Engineer: The target is a bacterial transferase hexapeptide repeat protein: MTIGKGSAMAPNTSLRNGERISIGDNCHIGERCSLWAGESNGKISIGDFVSLAPNVFITASDYQFKKGLNFRQQAKRDRDVTIGNDVWIGTNVTITAGVTIGDGCIIAAGAVVTKDLSPNSIAGGVPAKKIKERV

The starting design is a 69-residue minibinder: GDEEVAVMAVEYLAHGDLEGAEQMIEELRKIKDPEVKRSLKNNLRMQSKSSDEEKKRLIKRVLEALGES

Where do they meet?

Analyst: Binder helices 1 and 3 lie against target strands bearing R16, W36 and F57, while helices 1 and 2 reach the target loop around F65 and F71. All structures and outcomes here are computed predictions, unverified by measurement.

Engineer: Each trial mutates the working design, the best binder so far. In helix 2, M24 rests against target F71; in helix 3, K49 grazes target N92. How would affinity compare with M24S/K49Y?

Analyst: Predicted affinity is far lower. S24 still meets F71, Y49 finds no lasting partner, and binder M46 loses target N55. Serine may offer the aromatic ring too little surface, but either mutation could be responsible.

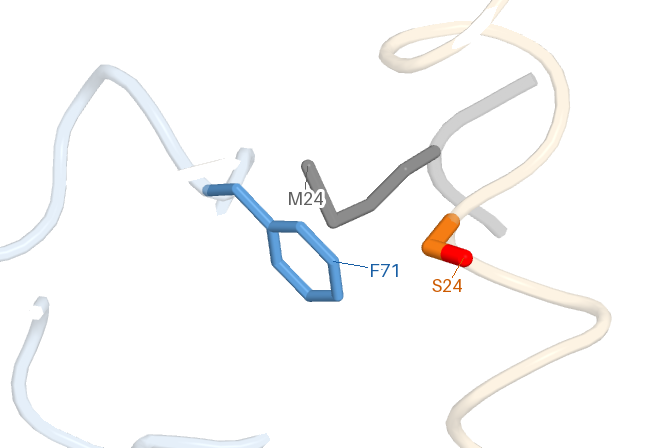
M24S beside target F71, with the old side chain gray, the new one orange and target residues blue. Throughout, dashed lines are the polar contacts of just the one model drawn; the text goes by what most predictions agree on, which may be fewer bonds.

Engineer: E11, in helix 1, lies against target T96 and hydrogen-bonds to the backbone of target A97. What is the effect of E11->D?

Analyst: Computed affinity decreases sharply, and the binder cannot be placed reliably. Aspartate keeps the charge but is one carbon shorter, so reach probably matters.

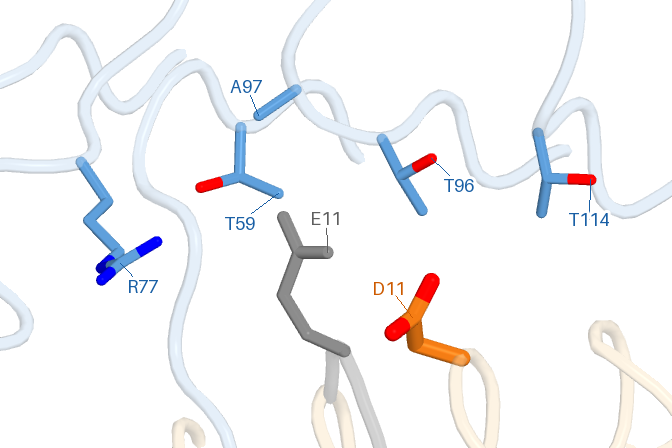
E11->D with target T59, R77, T96, A97 and T114.

Engineer: E4, also in helix 1, contacts target Y63 and R72. Does binding drop with E4->V?

Analyst: Yes, predicted binding drops steeply. V4 keeps Y63 but loses R72, plausibly because a short, neutral side chain neither reaches nor attracts the arginine.

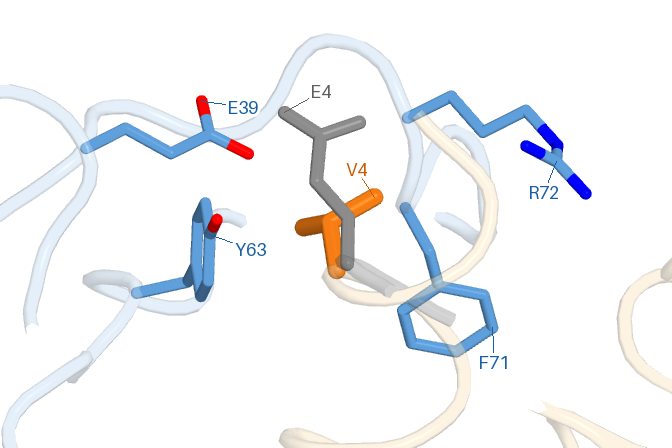
E4->V with target E39, Y63, F71 and R72.

Engineer: V7, in helix 1, touches target W36 and S61, and loop residue D33 forms a salt bridge with target R16. Does V7S/D33Q outperform the working design?

Analyst: Yes, it is predicted to, and it becomes the working design. S7 nestles against target T59 and hydrogen-bonds to it, while Q33 hydrogen-bonds to R16. Binder E11 gains target T59 and a salt bridge with target R79, giving up its A97 bond. Binder E4 gains target E39, and binder V5 and E27 lose target R72. A small hydroxyl may seat helix 1 better, though the two mutations share the credit.

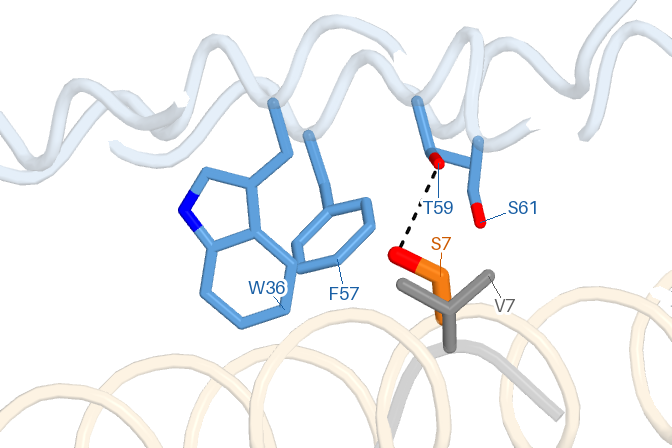
V7->S with target W36, F57, T59 and S61.

Engineer: In helix 1, E3 touches target R16 and W36, near the like-charged target E39, and V10 touches target F57. Would E3R/V10L mature affinity?

Analyst: No, modelled affinity erodes badly, with no dependable binding position. Arginine might repel R16, or leucine might crowd F57.

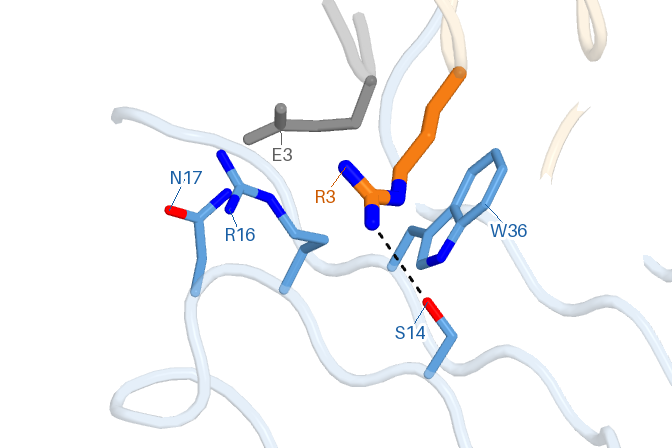
E3->R with target S14, R16, N17 and W36.

Engineer: Loop residue D17 has no consistent target partner. How would a version with D17->S compare?

Analyst: Its predicted affinity is lower. S17 now touches target F65, which binder M24 loses, and binder E3 gains a salt bridge with target R16. These contacts don't clearly explain the decline.

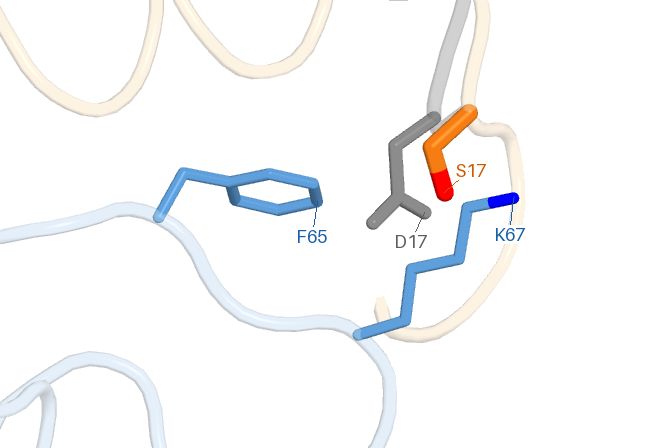
D17->S with target F65 and K67.

Engineer: S7 hydrogen-bonds to target T59, and Y12, further along helix 1, leans on target F65. What does S7V/Y12A do to affinity?

Analyst: Computed affinity decreases greatly, and the placement becomes uncertain. The pair removes both a hydroxyl suited to T59 and a ring suited to F65. The starting design binds with valine at position 7 in the model, so losing tyrosine may well contribute.

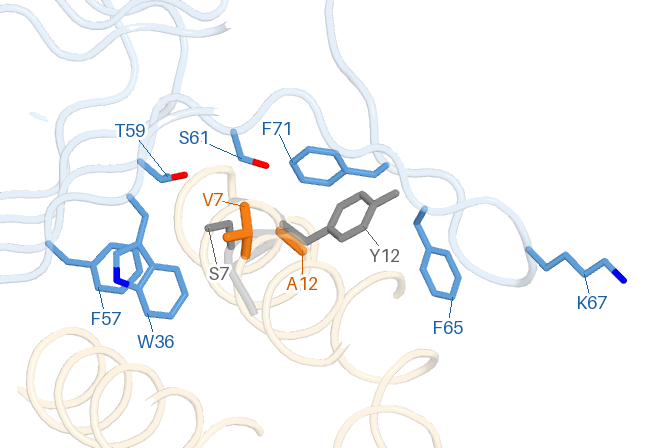
S7V/Y12A with target W36, T59, S61 and F65.

Engineer: S7 and Q33 hydrogen-bond to target T59 and R16, respectively. Does binding drop with S7A/Q33E?

Analyst: Yes, it drops in the prediction. A7 only skims target W36, T59 and S61, and binder Y12 loses target F65. Binder E33 and E3 both form salt bridges with R16, which apparently cannot compensate. The missing hydroxyl is a plausible cause, but is not isolated.

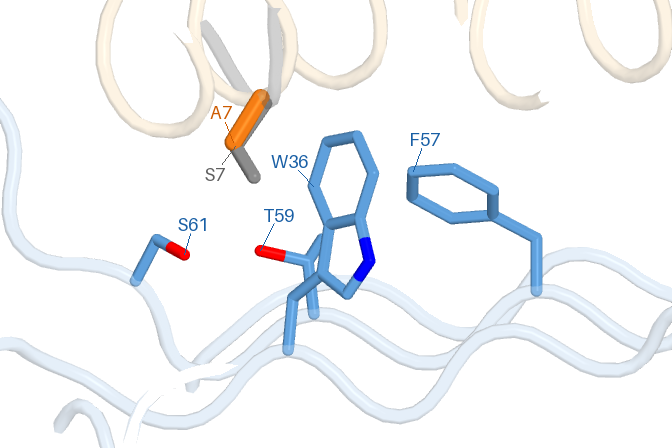
S7->A with target W36, F57, T59 and S61.

Engineer: In helix 1, M8 sits against target Y63 and F65, and H15 against target T114. Does M8V/H15F outperform the working design?

Analyst: No, it is expected to underperform. V8 keeps both partners, F15 reaches target F71 and T96 as well as T114, and binder E11 regains its bond to target A97. The added contacts leave the loss unexplained, though valine's poor fit to helices could play a part.

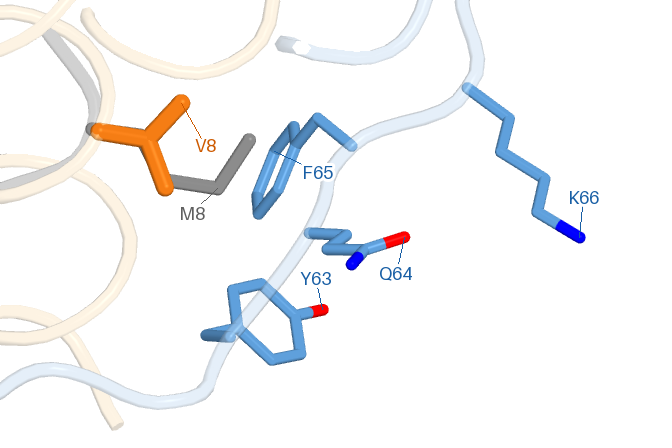
M8->V with target Y63, Q64, F65 and K66.

Engineer: Would H15->Q alone, replacing that ring against target T114, mature affinity?

Analyst: No, predicted affinity erodes severely. Q15 hardly reaches T114, suggesting that a flexible amide covers the threonine less well than a flat ring.

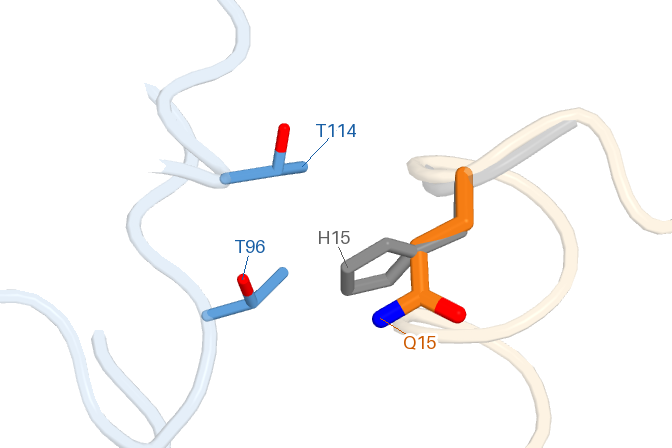
H15->Q with target T96 and T114.

Engineer: And how would affinity compare with H15->E, at that same T114 contact?

Analyst: Modelled affinity is much lower. E15 makes only glancing contact with T114, and binder E11 loses target T59. Since neutral glutamine also fares poorly, shape probably matters beyond any effect of charge.

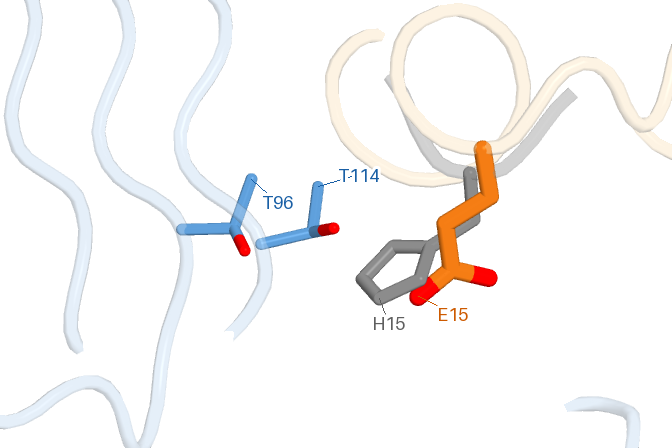
H15->E with target T96 and T114.

Engineer: V5, in helix 1, brushes target Y63. E11 touches target T59 and T96 and pairs with target R79. What is the effect of V5I/E11V?

Analyst: Computed affinity decreases heavily. I5 meets target F71, as do binder M24 and E27, and E27 regains its salt bridge with target R72. But V11 only grazes target T59, S61, D62 and T96, binder S7 sits less snugly against T59, and M24 leaves target F65. Losing the R79 bridge is a likely factor, although I5 may contribute.

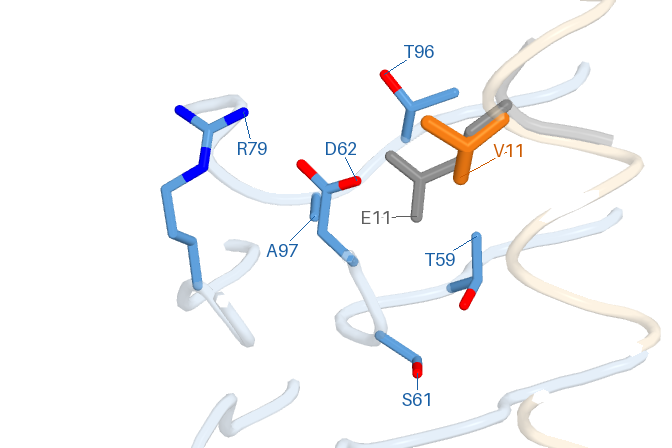
E11->V with target T59, S61, D62, R79, T96 and A97.

Engineer: G1, at the binder's tip, lightly touches target E39. Does binding drop with G1->P?

Analyst: No, predicted binding holds steady, and the working design keeps glycine. P1 rests against E39 while binder Y12 loses target F65. The chain end may simply be tolerant.

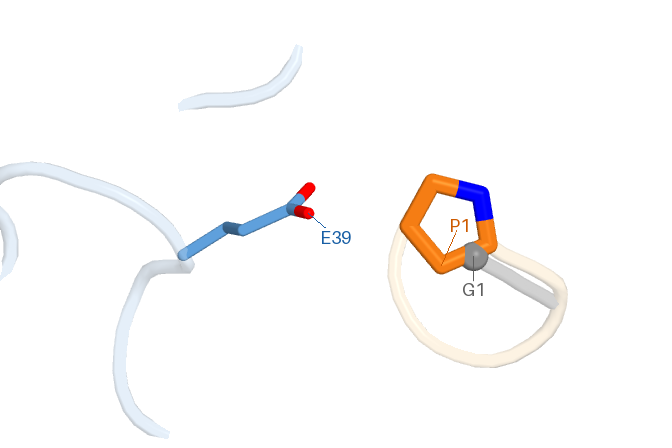
G1->P beside target E39.

Engineer: S7 bonds to target T59, and M8 contacts target Y63 and F65. Does S7V/M8Y outperform the working design?

Analyst: No, it underperforms by a wide margin in the model, which finds no convincing arrangement. Valine cannot make the side-chain hydrogen bond, and tyrosine may be too bulky beside the target's rings. Either could be the cause.

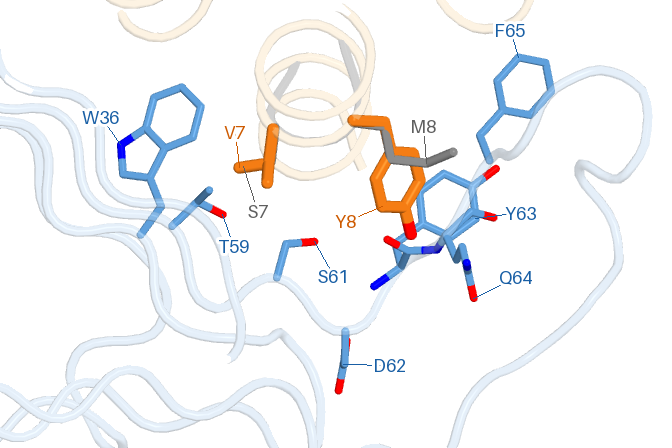
S7V/M8Y laid onto the earlier design's pose, with target W36, T59, Y63 and F65.

Engineer: E11 has its salt bridge with target R79, and Q23, in helix 2, touches target F65. Would E11K/Q23K mature affinity?

Analyst: No, predicted affinity erodes greatly, and the binding position is unresolved. Lysine at 11 would probably repel R79, though the effect of K23 cannot be separated.

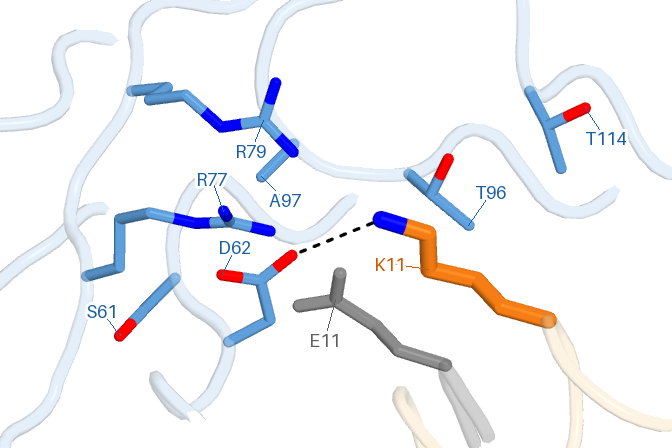
E11->K with target D62, R77, R79 and T96.

Engineer: E3 lies against target R16 and W36, close to target E39. How would a version with only E3->D compare?

Analyst: Predicted affinity is higher, and this becomes the working design. D3 keeps both contacts and adds a salt bridge with R16, though it remains near E39. The shorter side chain may hold its charge in a better position. Glutamate makes that bridge in some weaker variants, so the bridge alone guarantees nothing.

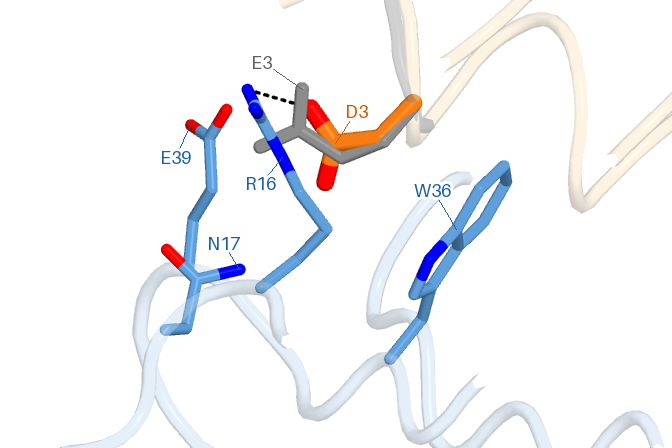
E3->D with target R16, N17, W36 and E39.

Engineer: In helix 3, N42 skims target R32 and N55, and Q47 skims target T94. What is the effect of N42E/Q47R?

Analyst: Computed affinity decreases markedly, with no trustworthy placement. The faint original contacts don't explain so large a loss; longer, charged side chains may fit poorly here.

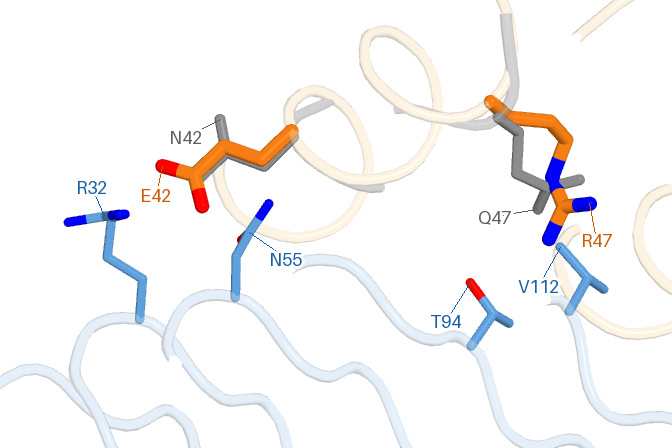
N42E/Q47R laid onto the earlier design's pose, with target R32, N55, T94 and V112.

Engineer: Which design comes out best overall?

Analyst: The one carrying E3D/V7S/D33Q, which has a confidently modelled interface and is predicted to bind far better than the start: GDDEVASMAVEYLAHGDLEGAEQMIEELRKIKQPEVKRSLKNNLRMQSKSSDEEKKRLIKRVLEALGES

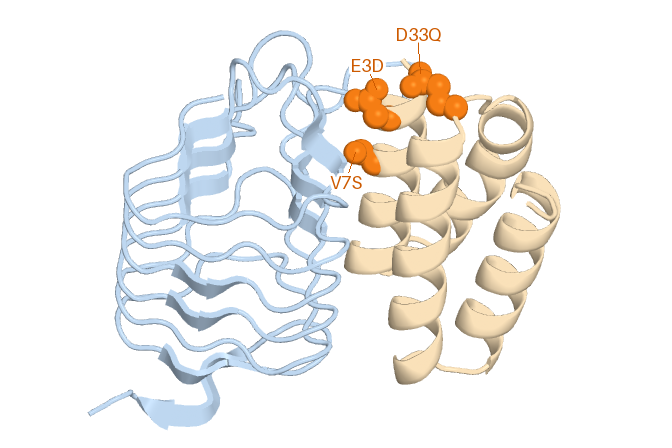
The final complex, with the target pale blue, the binder pale orange and side chains that differ from the start as orange spheres.

Engineer: What does this target want from a binder?

Analyst: Along binder helix 1, the predictions favor aspartate at 3 for target R16, glutamate at 4 beside target Y63, full-length glutamate at 11 for target R79 and T96, and histidine at 15 against target T114. They also favor serine at 7 for target T59 together with glutamine at 33 for R16. Binder M8, V10 and Y12 supply nonpolar surface for target Y63, F57 and F65, though none is tested alone.

Helix 3 holds the other side. Binder E35 pairs with target R16, binder V36 and S39 cover target W36, and binder N43 hydrogen-bonds to target T94. These roles rest on the modelled structure alone.

The predictions argue against shortening binder position 11, valine at 4, serine at 17, and glutamine or glutamate at 15. Paired mutations also suggest avoiding positive charges facing the target's arginines. Extra contacts are not enough by themselves, since several variants gain them and still lose predicted affinity.